A binder for this site has to solve a mixed chemical problem. The target, a bacterial orphan protein or possibly one domain of it, offers a largely helical surface bordered by a strand and loops, where oily and aromatic side chains lie among charged groups and glutamine amides. Covering the oily parts is generally favorable, but any polar group covered along with them needs a partner to replace the water it loses.

The target sequence is: MVSKPNQIQTTSQYGLGDPDARFCVYVANRPPMLEYQALAQIQPLCRGEIALINQACGNGWRKVFNVYAKLLFALPQTPLFTFHQHAASWQDYRDSRLLQNGSDTALLFSAPQLEPVTDRIHIIAGRTFAKALLEQGLAAQLQWLTAEFAIDKRQRLLVCPYFDYRQLNNEKIDYLVSLIRQLETF

The starting binder is a nanobody with this sequence: QVQLAETGGGLVQPGGARTLSCAASESSIAYYNLGWYRQAPGKPRELVAEIKLIEITKYGDSLKGRFTISRDNAANTVNLQMNNLAPEDTALYYCNAKKMKVGGRDDYWGQGTQVTVSS

Backbone model:
Amino acid sequence: MVSKPNQIQTTSQYGLGDPDARFCVYVANRPPMLEYQALAQIQPLCRGEIALINQACGNGWRKVFNVYAKLLFALPQTPLFTFHQHAASWQDYRDSRLLQNGSDTALLFSAPQLEPVTDRIHIIAGRTFAKALLEQGLAAQLQWLTAEFAIDKRQRLLVCPYFDYRQLNNEKIDYLVSLIRQLETF
Amino acid sequence: QVQLAETGGGLVQPGGARTLSCAASESSIAYYNLGWYRQAPGKPRELVAEIKLIEITKYGDSLKGRFTISRDNAANTVNLQMNNLAPEDTALYYCNAKKMKVGGRDDYWGQGTQVTVSS
């Protein structure tokens, strides 16, 4: 039997969150903890686990989870987007729902698997990471809307700044929310 | 705060074509939904064309096929290509920019440019 190329085997998704998530954020690095460095699947988090990651991995990861929760909590309520219904604040949402089973959210460390017929939205966090994925063969045609934001409407794919409050501040979160909203109705 | 300036109006013969341009300053149009509106004397202002952040377009009911809106975020402009113009297209044409923000919505208008279709 001839061994298949790595490209076929790279269809596996791995990261943190809901295995059935329709809202998928992609980051270049994993938390530097043994259980996450060895992941080969999408693993739901338990309540309290984000706090443990923050304690073990420091401010960089705290900002990722905080910005992610802020983004989701800022989305208007729709049939698809009900994130803020589960919490009184973005902090409460982060701690009680984000990246847990049934949350509809994922933070993925594998490359996007782009599917032309799906409800899923793909968000690559970081311009540099997005360009690296394109160089590695990601089948997307990005239209750059600004220096930091890009879109592929057919693939329901967005590129935004990394999840850091200095790079993706509240104004840019509002912009990203507007892009997501327009993609949803596309 | 974005400032908008329309150009390209003037007198045109029936069946003619015209491109209106709206140059933005003080802010990037990339962050705005953009549109063209028009108002003929004695009539309410009406939507001509709208182009959203991700370049989805919408046109006034009777204008589809004759008018085309486009945006150029790098040049900081939004344009309206008008073809097969008729006297009923005579109006003052306004550029518009809309942006949602915390605490409300920013909604900006240009001064308008007159298009007159006559023989």
């Amino acid at each position: 039997m001839v061994s298949k190329p790595n490209q076929i085997q790279t269809t596996s998704q791995y990261g943190l969150g809901d295995p059935d998530a329709r809202f998928c954020v992609y980051v270049a690095n994993r938390p530097p903890m043994l259980e996450y460095q060895a992941l080969a699947q999408i693993q739901p988090l338990c309540r309290g686990e984000i706090a443990l990651i923050n304690q073990a991995c420091g401010n960089g990861w705290r900002k990722v989870f905080n910005v992610y929760a802020k983004l989701l909590f800022a989305l208007p309520q729709t049939p698809l987007f009900t994130f803020h219904q589960h919490a009184a604040s973005w902090q409460d949402y982060r701690d009680s729902r984000l990246l847990q089973n049934g949350s509809d959210t994922a933070l993925l460390f594998s490359a996007p698997q782009l599917e032309p017929v799906t409800d899923r939205i793909h968000i690559i966090a970081g311009r540099t990471f997005a360009k690296a994925l394109l160089e590695q063969g990601l089948a997307a045609q990005l239209q750059w809307l600004t220096a930091e934001f890009a879109i592929d409407k057919r693939q329901r794919l967005l590129v935004c700044p990394y999840f850091d409050y200095r790079q993706l501040n509240n104004e840019k979160i509002d912009y990203l929310v507007s892009l997501i909203r327009q993609l949803e109705t596309f | 705060q974005v400032q908008l300036a329309e150009t390209g109006g003037g007198l045109v013969q029936p069946g003619g074509a015209r491109t209106l341009s709206c140059a933005a300053s003080e802010s990037s149009i990339a962050y705005y939904n953009l549109g063209w509106y028009r108002q003929a004397p004695g009539k309410p202002r009406e939507l001509v064309a709208e182009i959203k952040l991700i370049e989805i377009t919408k046109y006034g009911d009777s204008l589809k096929g004759r008018f085309t809106i486009s945006r150029d975020n790098a040049a900081n402009t939004v344009n309206l290509q008008m073809n097969n113009l008729a006297p009923e297209d005579t109006a003052l044409y306004y550029c518009n920019a809309k942006k949602m923000k915390v605490g409300g919505r920013d909604d900006y208008w240009g001064q308008g440019t007159q298009v007159t279709v006559s023989s």

Residues are numbered sequentially along each chain, without an antibody numbering scheme, and every target residue discussed here is numbered above 140. All structures and effects on binding are computed predictions that still await an experimental test.

In the starting model, the nanobody's CDR2 loop lies across the target's Tyr175, Leu179, Gln182 and their neighbors. CDR1 reaches target Thr146, Tyr175 and Gln182, while framework residue Asn73 hydrogen-bonds to the backbone of target Leu145. Each variant is made from, and compared with, the best design so far, called the template.

The variant L53P ranks far worse than the template. Binder Leu53, in CDR2, rests against target Tyr175, Ser178, Leu179 and Gln182, and its backbone hydrogen-bonds to Gln182. With proline there, the binder has no reliably predicted position on the target. Proline has a shorter reach, lacks a backbone NH and restricts the shape of the loop, so it could disturb both the packing and the hydrogen bond.

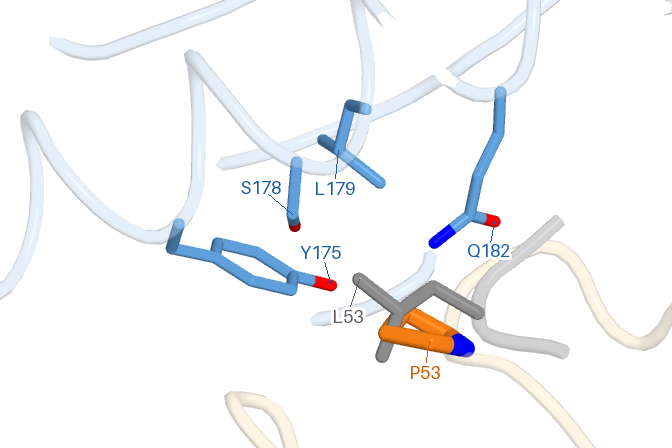
L53P is shown with target Tyr175, Ser178, Leu179 and Gln182, with the old side chain in gray, the new one in orange and target residues in blue. Only one of the repeated predictions is pictured each time, with dashes for its possible hydrogen bonds; some don't hold up in repeat predictions, and the text doesn't count them.

Combining I56Y in CDR2 with V102T in CDR3 gives a variant that ranks worse. Binder Ile56 lies against target Phe186, and tyrosine keeps that contact while also reaching Lys153. Binder Val102 only grazes target Asp174, whereas threonine hydrogen-bonds to it. The added contacts therefore do not explain the result. The bulky ring or the new hydroxyl may carry a cost, but the two cannot be separated here.

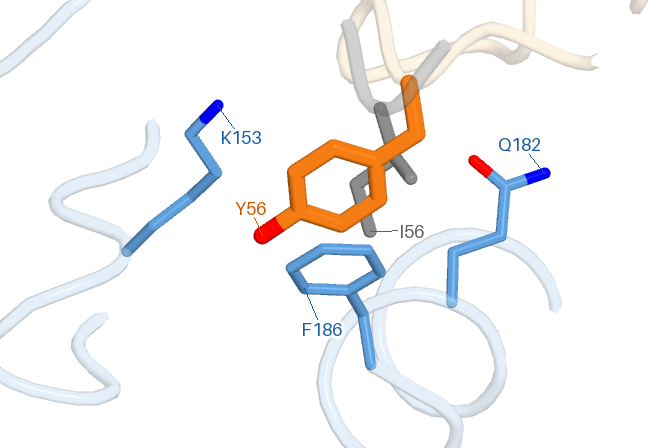
I56Y is shown beside target Lys153, Gln182 and Phe186.

With L53N and I54P together, the design ranks far worse. Binder Ile54 normally nestles among target Ile151, Lys153, Gln182 and Leu183, and its backbone hydrogen-bonds to Lys153 and Gln182. The variant yields no trustworthy model of the complex. Asparagine brings a polar amide to the largely nonpolar surface that Leu53 covered, and proline constrains a backbone that was making hydrogen bonds. Either could be enough.

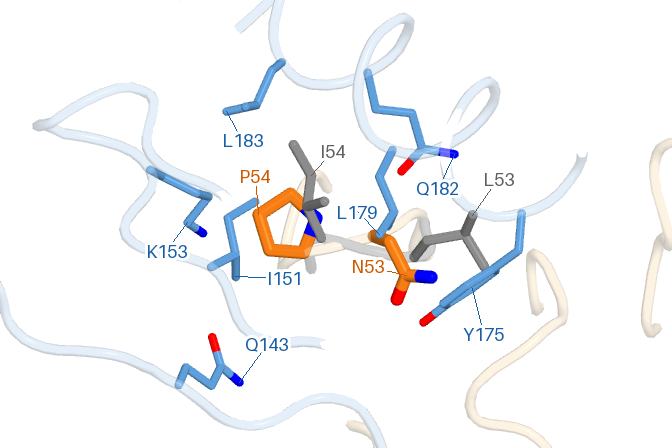
L53N and I54P are laid onto the template's pose, near target Ile151, Lys153, Tyr175, Leu179 and Gln182.

The pairing of L53F with I54T ranks far worse, and its placement on the target is uncertain. Phenylalanine keeps binder position 53 hydrophobic, but its flat ring may not fit where leucine does. Threonine keeps the branching of isoleucine, but is shorter and brings a hydroxyl toward target Ile151 and Leu183. Both are plausible liabilities, and neither is isolated.

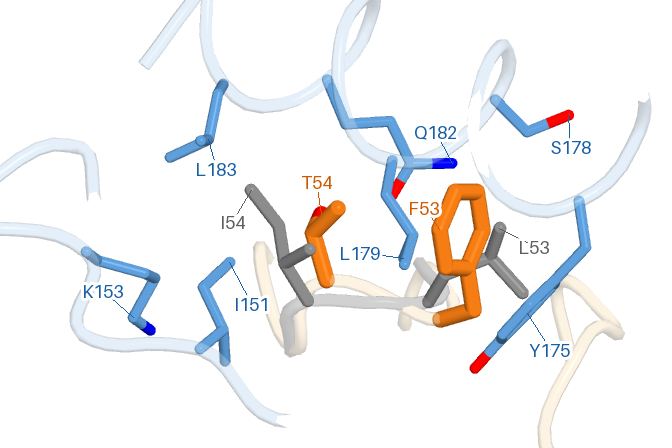
L53F and I54T are laid onto the template's pose, among target Ile151, Lys153, Tyr175, Leu179, Gln182 and Leu183.

L53G, made alone, ranks far worse. Glycine removes the side chain that covered target Tyr175 and Leu179, and no dependable binding arrangement is predicted. Unlike proline, glycine retains a backbone NH, so keeping that group is evidently insufficient. The simplest reading of all the replacements at this position is that leucine's nonpolar bulk and shape matter, although glycine may also loosen the loop.

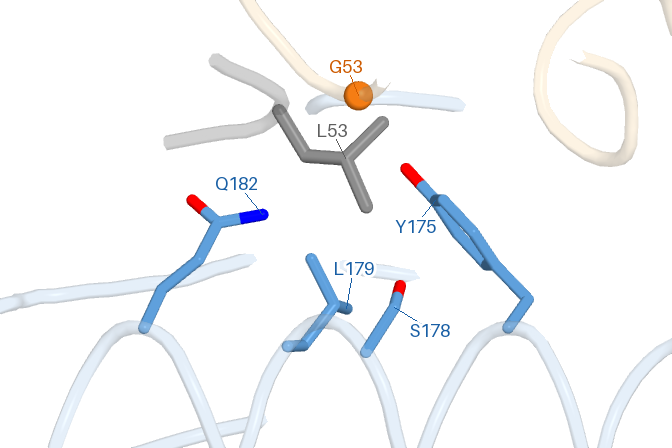
L53G is shown with target Tyr175, Ser178, Leu179 and Gln182.

In CDR1, the replacement Y31I ranks far worse. The ring of binder Tyr31 leans on target Thr146 and Tyr175, and with isoleucine the complex cannot be modelled with confidence. A tyrosine offers a broad, flat face to its neighbors. Isoleucine is hydrophobic too, but shorter and branched, and it probably cannot cover the same surface.

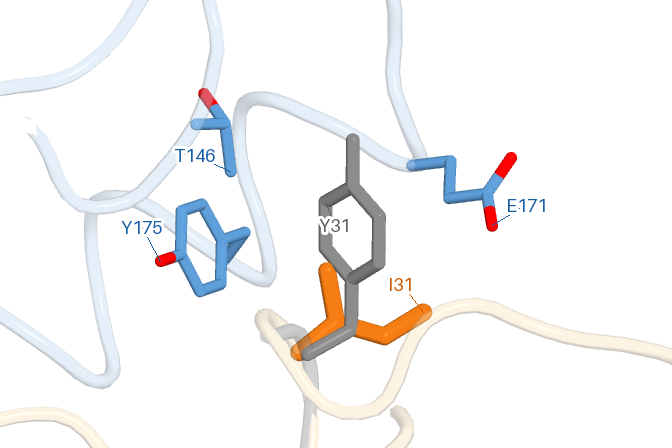
Y31I is laid onto the template's pose, beside target Thr146, Glu171 and Tyr175.

The variant carrying I56V and V102S ranks better and becomes the template. Binder Val56 still meets target Phe186, and Ser102, like the valine before it, only brushes target Asp174. These contacts are essentially unchanged and do not account for the gain. A smaller side chain at 56 may fit more easily, or serine may be more comfortable near an acidic group, but the credit belongs to the pair.

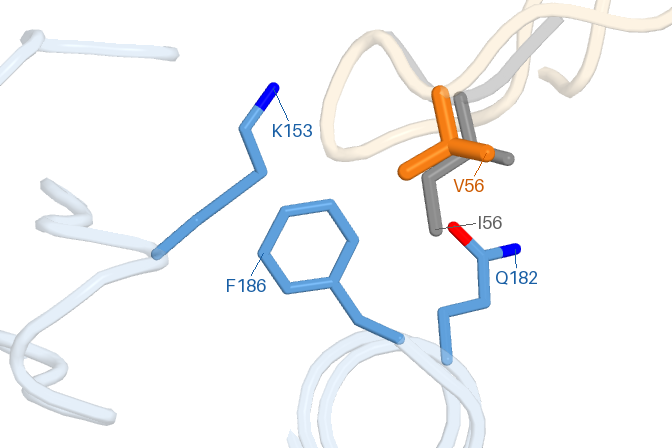
I56V is shown near target Lys153, Gln182 and Phe186.

On this template, I54S with S102R ranks far worse, leaving no convincing arrangement of the two proteins. Serine gives up most of the nonpolar surface that binder Ile54 presents to target Ile151, Lys153 and Gln182. Arginine at binder position 102 could in principle pair with target Asp174, but it also needs much more room than serine. Lost packing at 54 is a reasonable suspect, though the arginine may contribute.

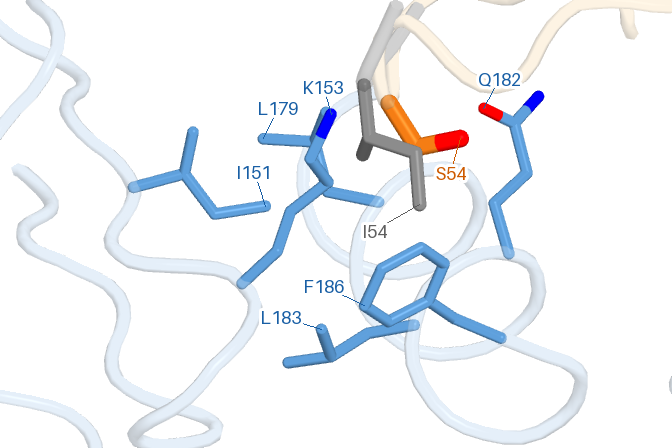
I54S is laid onto the template's pose, surrounded by target Ile151, Lys153, Leu179, Gln182, Leu183 and Phe186.

Y31K ranks far worse than the template. The contacts of binder Tyr31 with target Thr146 and Tyr175 give way to an unresolved binding position. Lysine has length, and its charge might seem suited to nearby target Glu171, but it is narrow and flexible. Since isoleucine also fails here, the likely requirement is the tyrosine ring, perhaps with its hydroxyl.

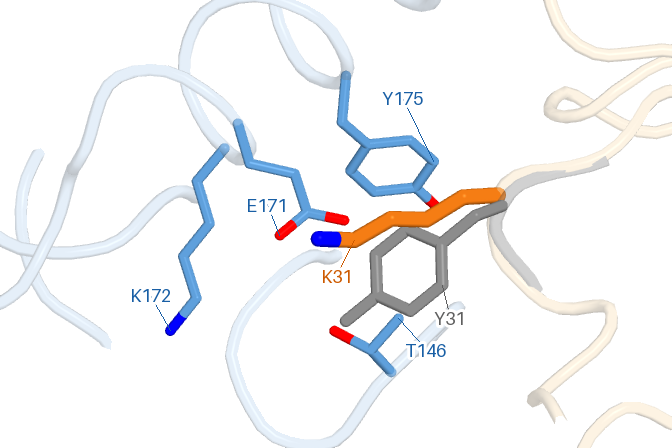
Y31K is laid onto the template's pose, near target Thr146, Glu171, Lys172 and Tyr175.

Making N33S and S102T together produces a design that ranks far worse. Binder Asn33, in CDR1, hydrogen-bonds to target Gln182, while Ser102 has only a glancing contact with Asp174. The variant has no well-defined predicted interface. Serine can form hydrogen bonds, but may be too short to reach the glutamine. Threonine at 102 was compatible with a bound model earlier, which points toward position 33 without proving it responsible.

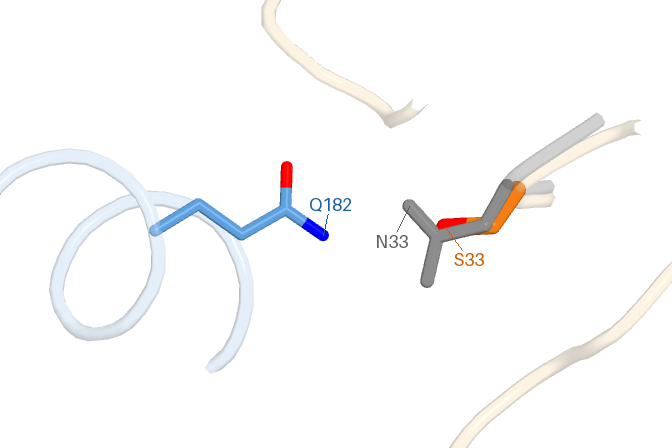
N33S is shown with target Gln182.

The charge reversal E55K in CDR2 ranks far worse. Binder Glu55 hydrogen-bonds to target Gln143, and with lysine the prediction no longer settles on a credible complex. A carboxylate accepts hydrogen bonds, whereas the charged end of lysine only donates them. The replacement also puts a positive charge in the neighborhood of target Lys153, so repulsion may add to the loss of the original bond.

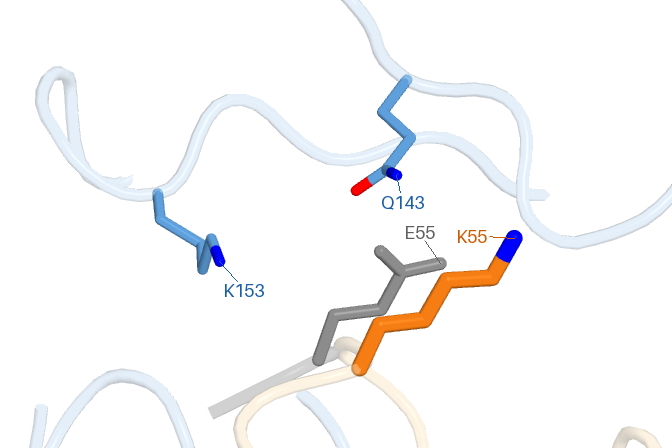
E55K is shown with target Gln143 and Lys153.

When I54T is combined with S102Y, the variant ranks far worse and cannot be placed reliably on the target. Threonine again shortens binder position 54 and makes it more polar beside target Ile151, while tyrosine adds a large ring where serine hardly met Asp174. Every variant that replaces Ile54 has fared badly, which suggests that it matters. Each also carries a second replacement, so the evidence is less direct than for Leu53.

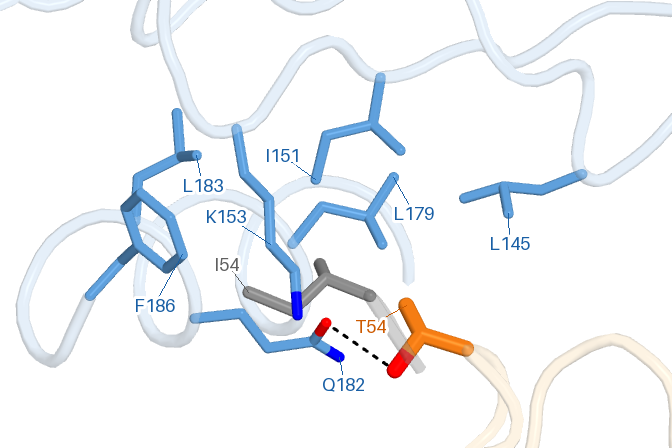
I54T is shown among target Leu145, Ile151, Lys153, Leu179, Gln182, Leu183 and Phe186.

By itself, N33G ranks far worse. Glycine has no side chain with which to take over the hydrogen bond from binder Asn33 to target Gln182, and the modelled interaction becomes unreliable. This time the effect belongs to position 33 alone. Together with the serine variant, it suggests that the position needs a polar group long enough to reach the glutamine, although added backbone flexibility could also play a part.

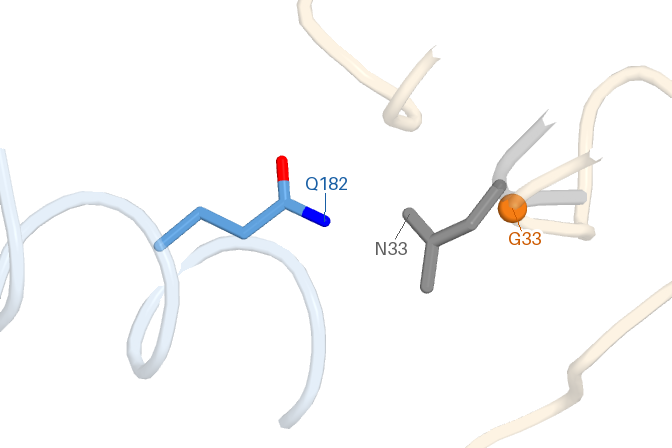
N33G is shown with target Gln182.

In CDR3, K99N ranks far worse. In the template, binder Lys99 forms a salt bridge with target Glu171, but the shorter, neutral asparagine makes no lasting contact with the target. The surrounding interface adjusts: binder Lys101 takes up a salt bridge with Glu171, the backbone of binder Met100 hydrogen-bonds to target Ser178, and binder Leu53 loses its contact with that serine. The substitutes apparently do not compensate, so it seems to matter which position supplies the positive charge.

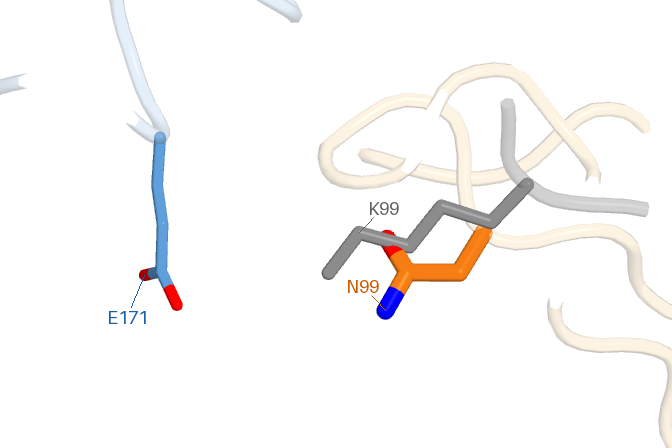
K99N is shown with target Glu171.

K99R ranks better, and the template now takes this replacement. Binder Arg99 preserves the salt bridge with target Glu171. Elsewhere, binder Tyr31 gains contact with Glu171 and Ile54 with target Phe186, while the backbone hydrogen bond from binder Ala30 to target Tyr175 disappears. Arginine's flat guanidinium group is well suited to pairing with a carboxylate, and it may hold the charge pair in a way that lets the other loops settle more closely.

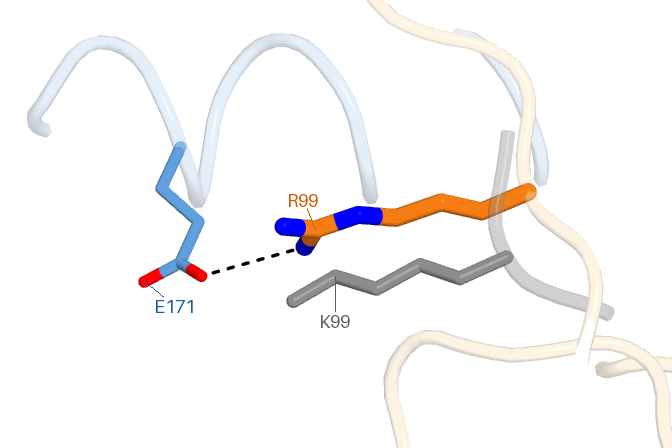
K99R is shown with target Glu171.

With N33D the design ranks better, so this variant becomes the template. Binder Asp33 hydrogen-bonds to target Gln182 just as asparagine did, and the contacts alone do not explain the improvement. Aspartate has nearly the same size and shape as asparagine, retaining the reach that serine and glycine lack. Its charged oxygens may also be better acceptors for the glutamine's amide hydrogens.

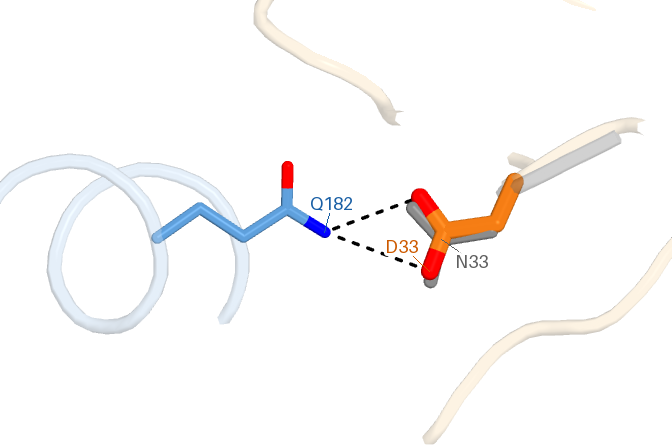
N33D is shown with target Gln182.

S102A ranks about the same, and the template keeps its serine. By this stage, binder Ser102 hydrogen-bonds to target Asp174 through its backbone, and alanine makes the same bond. A backbone interaction can survive a change of side chain, so the serine hydroxyl appears to contribute little in this setting.

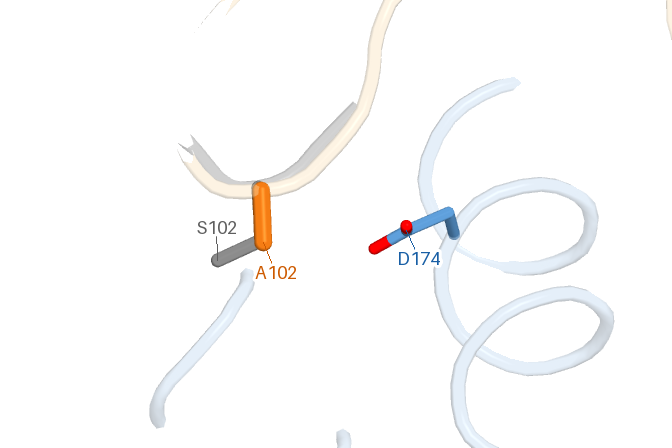
S102A is shown with target Asp174.

The replacement K101R in CDR3 ranks worse and is not kept. Binder Lys101 lies against target Asp174, whereas arginine makes only marginal contact with it. Binder Ser102 gains a hydrogen bond to Asp174, and Arg99 packs against target Glu171, but binder Tyr31 loses its contact with that glutamate. The bulkier end of arginine may shift the loop into a less favorable arrangement. The same lysine-to-arginine exchange thus helps at 99 and hurts at 101, probably because of local geometry.

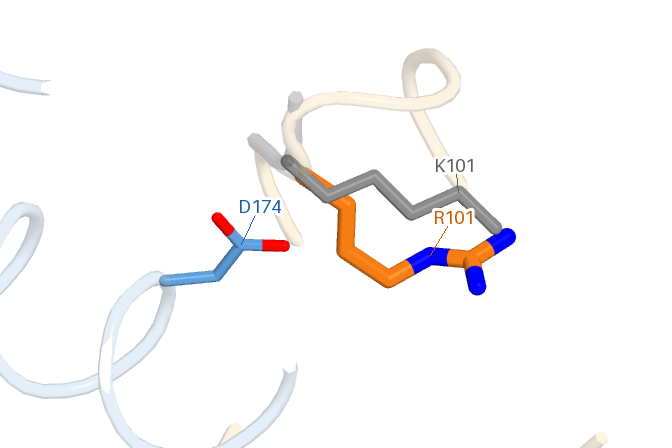
K101R is shown with target Asp174.

The best design overall carries N33D, I56V, K99R and V102S. It ranks far better than the starting nanobody, and its interface is predicted with confidence.

Its sequence is: QVQLAETGGGLVQPGGARTLSCAASESSIAYYDLGWYRQAPGKPRELVAEIKLIEVTKYGDSLKGRFTISRDNAANTVNLQMNNLAPEDTALYYCNAKRMKSGGRDDYWGQGTQVTVSS

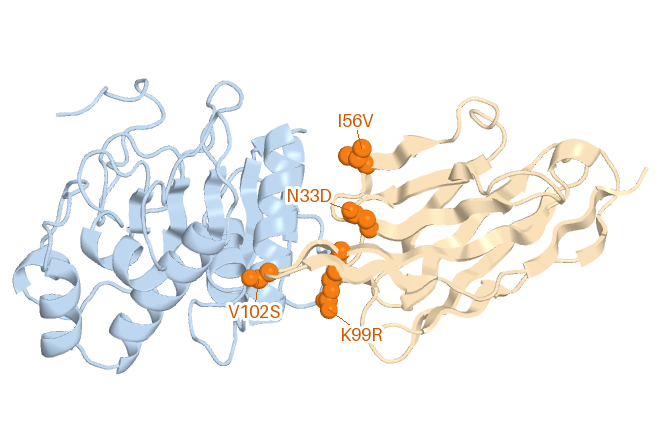
The final complex is shown with the target in pale blue, the binder in pale orange and the side chains that differ from the start as orange spheres.

The predictions favor a closely fitted nonpolar core on this target. Binder Leu53 covers target Tyr175, Ser178 and Leu179, and binder Tyr31 sets its ring against target Tyr175 and Glu171. Binder Ile54, supported only by paired replacements, lies among target Ile151, Lys153, Gln182 and Phe186. Target Gln182 is a focus for polar contacts, engaging the backbone at binder positions 53 and 54 and the side chain at 33, where aspartate is preferred to asparagine.

Around that core, the models favor glutamate at binder position 55 for target Gln143 and a long positive side chain at 99, preferably arginine, for target Glu171. Lysine is preferred at 101 beside target Asp174, and either serine or alanine serves at 102. A compact valine at 56, introduced together with Ser102, suffices to meet target Phe186. The changes to avoid are proline, glycine or small polar residues in place of Leu53 and Ile54, loss of the ring at 31, a shorter side chain at 33, a positive charge at 55 and loss of the charge at 99. Extra bulk at 53, 56 or 102 appears only in variants that rank worse, though always alongside another replacement. The predicted gains come from modest changes of size or chemistry that leave the central contacts in place.